Redesigning a minibinder against a cupin barrel protein

The starting design is a 65-residue minibinder with two helices and a short strand between them. Its target is a Cupin 2 conserved barrel domain-containing protein from flowering plants (Mesangiospermae). The binder's strand pairs with a target strand, while its helices lie across the neighboring sheet. All structures and binding outcomes here are computed predictions, and none has been measured.

Target sequence: MKEVEVWLQTFGPDQKTPIHRHSCEEFFVVLKGKGTLLLGSSSLKYPGEPQEIPIFQNSTFSVRGNDPHQVWNSDEHEDLQVLVTISHPPVKIFIYNDWSMPHTAAKLKFPSYWDEDCLPAPKDEL

Starting binder: GENMNLEKMSVEELAELMIELVFRLMEKRGVYRSYPSYRLRNDDEEFTKEQLIEVIRILMEILKQ

Structure prediction before any mutation:
Amino acid sequence: MKEVEVWLQTFGPDQKTPIHRHSCEEFFVVLKGKGTLLLGSSSLKYPGEPQEIPIFQNSTFSVRGNDPHQVWNSDEHEDLQVLVTISHPPVKIFIYNDWSMPHTAAKLKFPSYWDEDCLPAPKDEL
Amino acid sequence: GENMNLEKMSVEELAELMIELVFRLMEKRGVYRSYPSYRLRNDDEEFTKEQLIEVIRILMEILKQ
């Protein structure tokens, strides 16, 4: 099945995604605010020192499958809001503690959105 | 040009337009290879009509460049 999900995501000041990878490709449109995209390597044993790429209102970018990445609202005052298009959900998401963690040590997390009917008891894992 | 009367469109029509604009932008950036069915996600909320209109206006601005 070839399906796309389109998400609206809002990050308050200093909020960020985990450092993570997944097999799906993502396309981002920055709707409001500004921040930083961090990109690690998928070709070495670990992500390494990330490339920091400024993102800002009306900018667009994509993340290839399996590239470790993090979206960070590095602004002190304003929300960062993005529209995210995700190809071929659902996917497994692997979480890194830091940029020096080997890819093989990254931990699998079930995507909450694809498991709506299987959610555990409410709200003890925020 | 593309001065549609967004305020008269239904939420469903606005959602479809937003998706079409996203796919058009992806094609322009060389990242889109097919157009499957889609699903909208906004955590515990649906997209509001006002949000859809705001997003559509931004997408149109980006596509203009």

Binder residues S37, R39 and R41 form backbone hydrogen bonds along target V4, V6 and L8. The first helix covers a largely hydrophobic patch that includes target V4, V6, F27, L83 and T85, and the second reaches target V29, L31 and N58. Each step below alters the parent, meaning the best design so far, and is compared with it.

The first step, R41I, leaves predicted affinity about the same. Arginine forms a salt bridge with target E5 and lies against target W7 and Y113. Isoleucine gives up the salt bridge and Y113, but still touches E5 and W7 and keeps the backbone bonds, which may matter more. The starting design remains the parent.

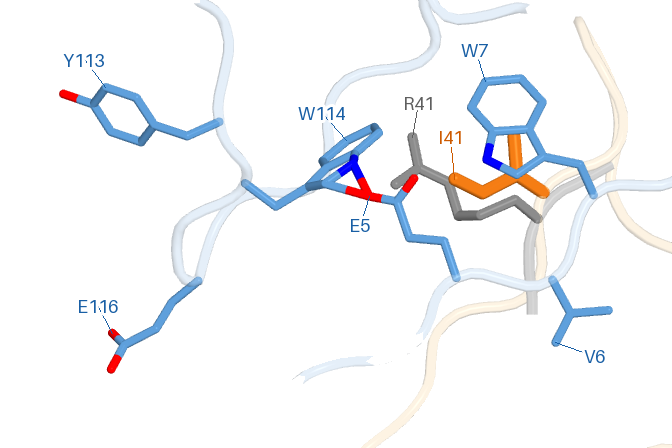
R41I, with the old side chain in gray, the new one in orange, and target residues including E5, W7 and Y113 in blue. These views use one predicted model apiece and draw its polar contacts as dashes; the text follows the consensus of the predictions, so the two can differ.

N42M and E61Y together have a neutral predicted effect. Methionine rests on target L8 as asparagine did, and tyrosine in the second helix makes fuller contact with target N58. The first helix meanwhile loses contacts with target L83 and T85, possibly offsetting any gain. Neither substitution is kept.

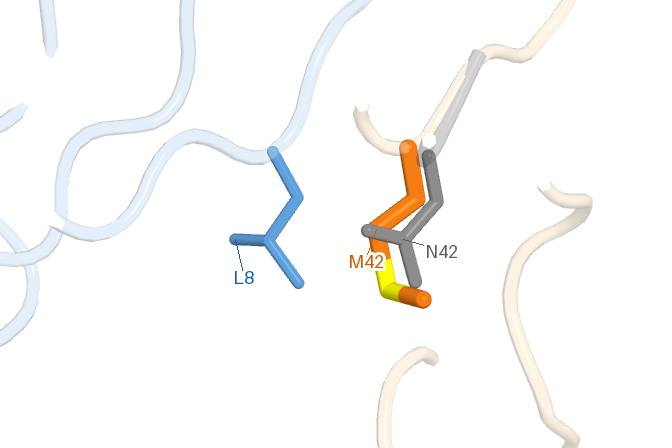
N42M beside target L8.

With P36S and N42S, predicted affinity increases. In the loop before the binder's strand, proline only leans on target K2, whereas serine, which has the backbone NH and hydroxyl that proline lacks, hydrogen bonds to the K2 backbone. At the strand's other end, S42 retains little contact with target L8, but binder D43 gains a backbone bond to it. Longer pairing at both ends is a plausible explanation, though neither substitution can be credited alone. This design becomes the parent.

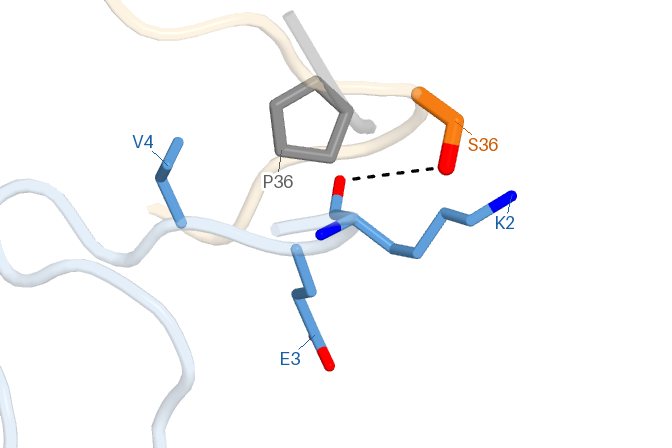
P36S beside target K2, E3 and V4.

R41L makes no appreciable difference to predicted affinity and is set aside. Leucine trades contact with target Y113 for E5, stays against target W7, and preserves the strand's backbone bonds, much as isoleucine did.

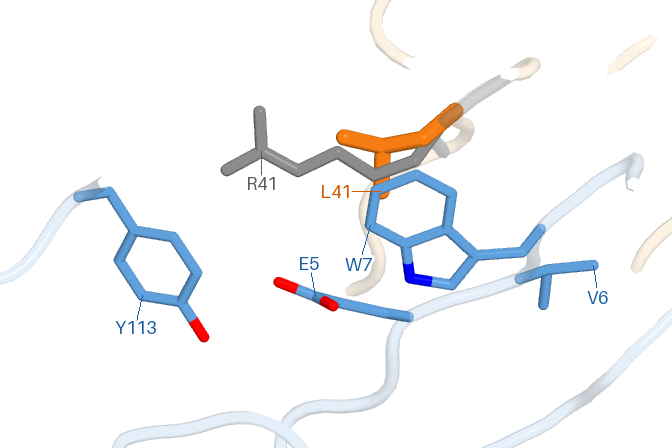
R41L with target E5, V6, W7 and Y113.

The predicted effect of S34D is neutral. This loop serine has no stable target contact, and aspartate only grazes target K2, forming no salt bridge despite the opposite charges. Serine stays.

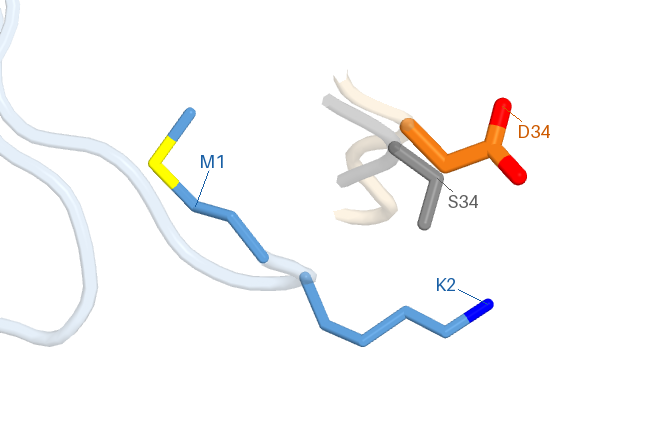
S34D near target M1 and K2.

Combining M26V with S37Q decreases predicted affinity. Valine in the first helix still meets target F27, and glutamine keeps the backbone bond to target V4. The losses lie elsewhere: binder M18 leaves target L83, binder V31 leaves target F27, and binder R39 loses its salt bridge to target E3. A shorter, branched valine may unsettle the helix's fit, but the two substitutions are not separated here. Both are dropped.

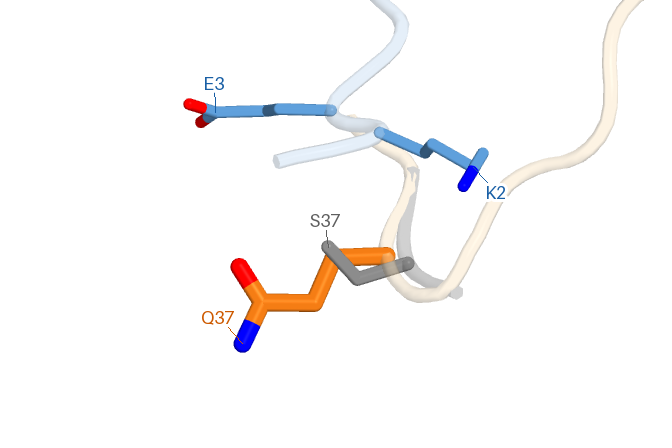
S37Q beside target K2 and E3.

After R41N, predicted affinity holds steady, and the parent is unchanged. Asparagine loses target Y113 but retains target W7 and the backbone bonds. With charged, hydrophobic and small polar residues all faring alike, this position seems to contribute mainly through its backbone.

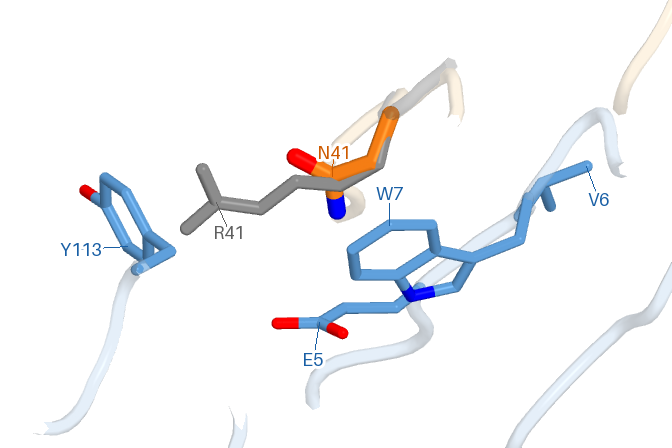
R41N with target E5, V6, W7 and Y113.

R29Q, in the first helix, has little predicted effect and is not kept. Glutamine stays against target F27 but lacks arginine's hydrogen bond to target T60, and binder V31 slips off F27. Those lost contacts appear dispensable here.

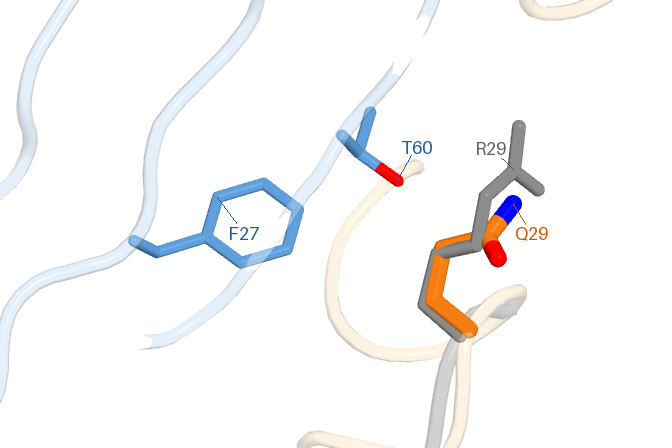
R29Q near target F27 and T60.

R33W has a positive predicted effect. Arginine in this loop forms a salt bridge with target E25. Tryptophan instead settles against target E25, E26, T85, I86 and S87. Its broad ring probably buries enough surface across these strands to outweigh the lost charge pair. W33 joins S36 and S42 in the new parent.

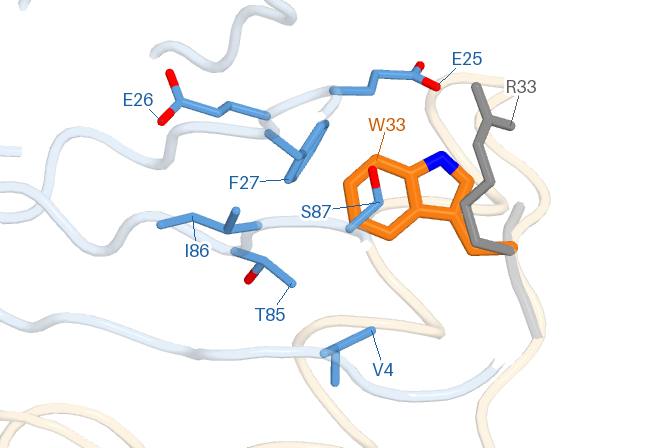
R33W among target E25, E26, T85, I86 and S87.

Predicted affinity is essentially unchanged by Y35F. Either ring at this loop position sits against target V4, suggesting that the hydroxyl adds little. The parent keeps tyrosine.

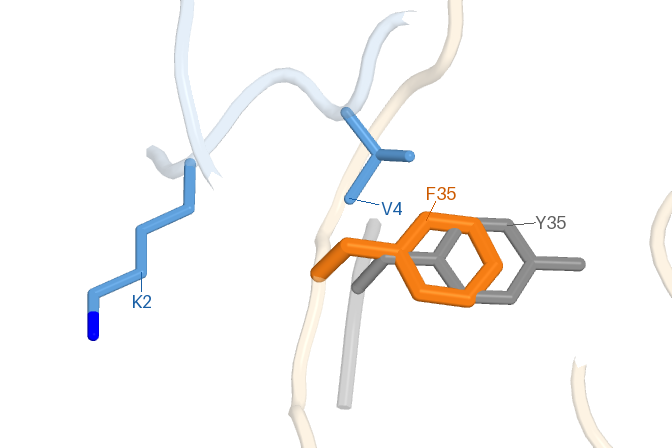
Y35F near target K2 and V4.

For S37Y, the predicted effect is neutral. Tyrosine preserves the backbone bond to target V4, adds another to target K2, and both touches and hydrogen bonds to target E3. The contacts do not explain why these additions bring no benefit, and serine is retained.

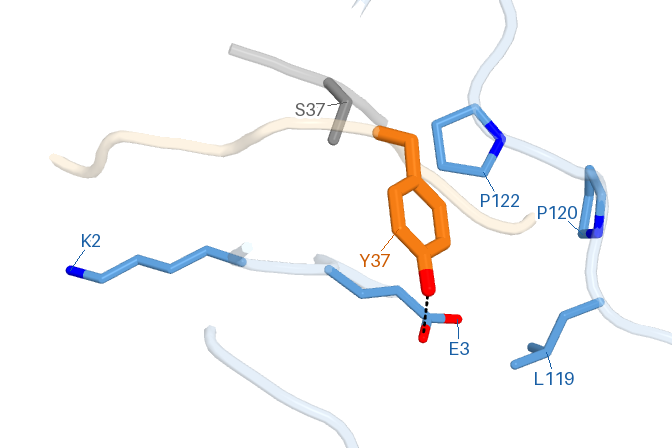
S37Y with target K2, E3, L119, P120 and P122.

I62V leaves predicted affinity where it was. Valine is one carbon smaller but still reaches target N58 from the second helix, so the extra bulk seems unnecessary. The parent stands.

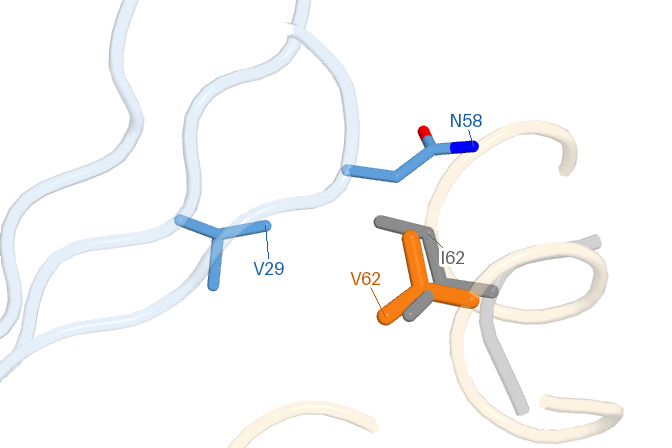
I62V near target V29 and N58.

Pairing S34E with E46P produces no clear shift in predicted affinity. In the current parent, binder S34 hydrogen bonds to target K2, and glutamate loses that bond at little apparent cost. Position 46, in the loop after the strand, makes no lasting target contact as either residue. Neither change is carried forward.

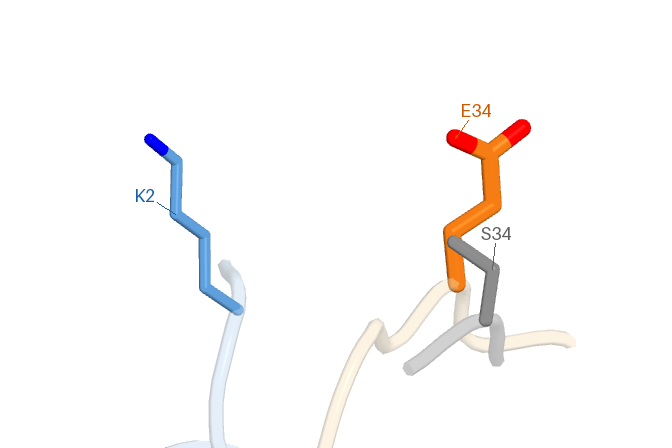
S34E near target K2.

E16K with E61N is neutral in predicted effect, and the pair is left behind. Position 16 in the first helix does not engage the target with either charge, and position 61 goes from no stable contact to brushing target N58. Both seem peripheral.

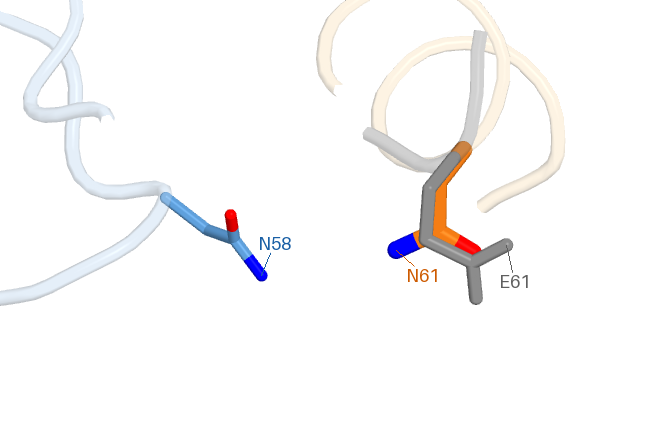
E61N near target N58.

With S37R, predicted affinity stays level. Arginine adds a salt bridge to target E3 while holding the backbone bond to target V4. An exposed charge pair may gain little over contact with water, and, as with tyrosine, engaging E3 from here earns no place in the parent.

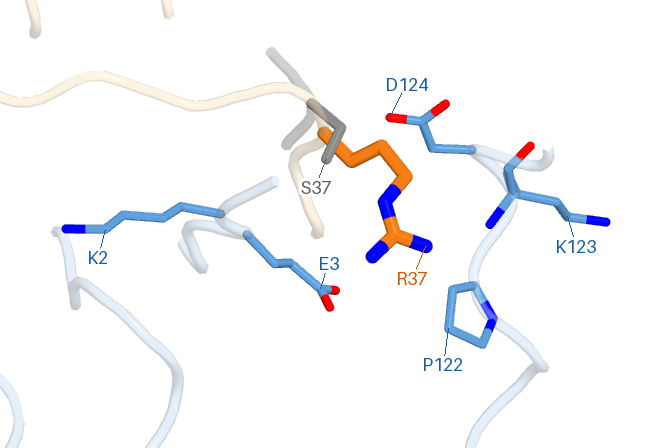
S37R with target K2, E3, P122, K123 and D124.

The predicted effect of L40F is negative. Both side chains contact target V6 from the binder's strand, but with phenylalanine, binder D43 loses its hydrogen bonds to the backbone of target L8 and T10. The larger ring may crowd the interface and loosen that end of the pairing. Leucine stays.

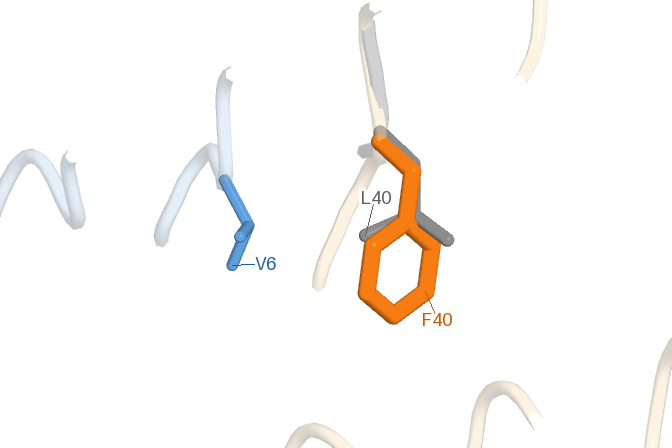
L40F beside target V6.

Y38M decreases predicted affinity and is discarded. Both residues at this strand position only skim target V4, and the contact shifts elsewhere also occur in neutral steps, so the contacts leave this result unexplained. The tyrosine ring might support the binder's own fold.

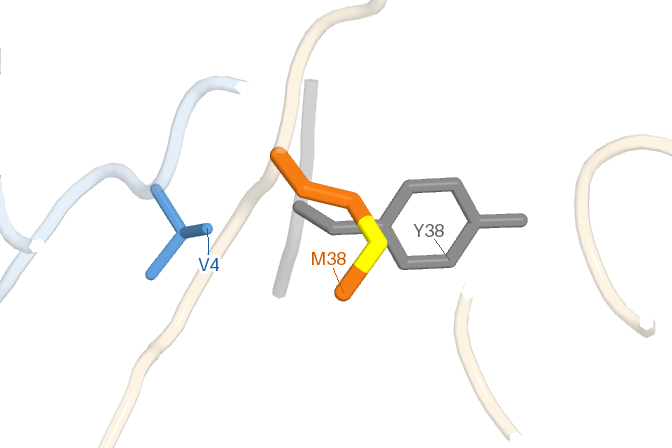
Y38M near target V4.

The best design overall carries P36S, N42S and R33W. Its predicted affinity is far higher than that of the starting design, and its interface is modelled with confidence.

Final binder: GENMNLEKMSVEELAELMIELVFRLMEKRGVYWSYSSYRLRSDDEEFTKEQLIEVIRILMEILKQ

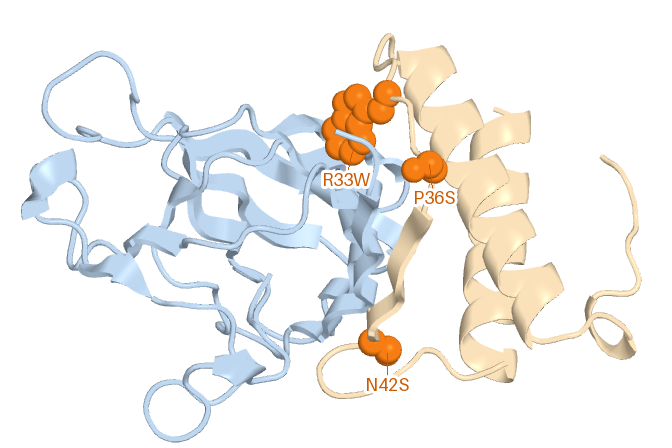
The final complex, with the target in pale blue, the binder in pale orange, and binder side chains W33, S36 and S42 as orange spheres.

Against this target, the predictions favor a binder strand whose backbone bonds run from target K2 through L8 to T10. Serines at binder positions 36 and 42, tested together, suit that extended pairing. Positions 37 and 41 seem to work mostly through the backbone and accept varied side chains, while position 40 prefers leucine to phenylalanine and position 38 prefers tyrosine to methionine.

Beside the strand, they favor tryptophan at binder position 33, spanning target E25, E26 and T85 through S87. The modelled interface also rests on hydrophobic binder residues M18, I19, F23, L25, M26, F47, V55, I58 and L59, though none is varied alone. The predictions argue against extra bulk at 40, losing the ring at 38, and combining M26V with S37Q, and they show little reward for added side-chain contacts with target E3 or N58.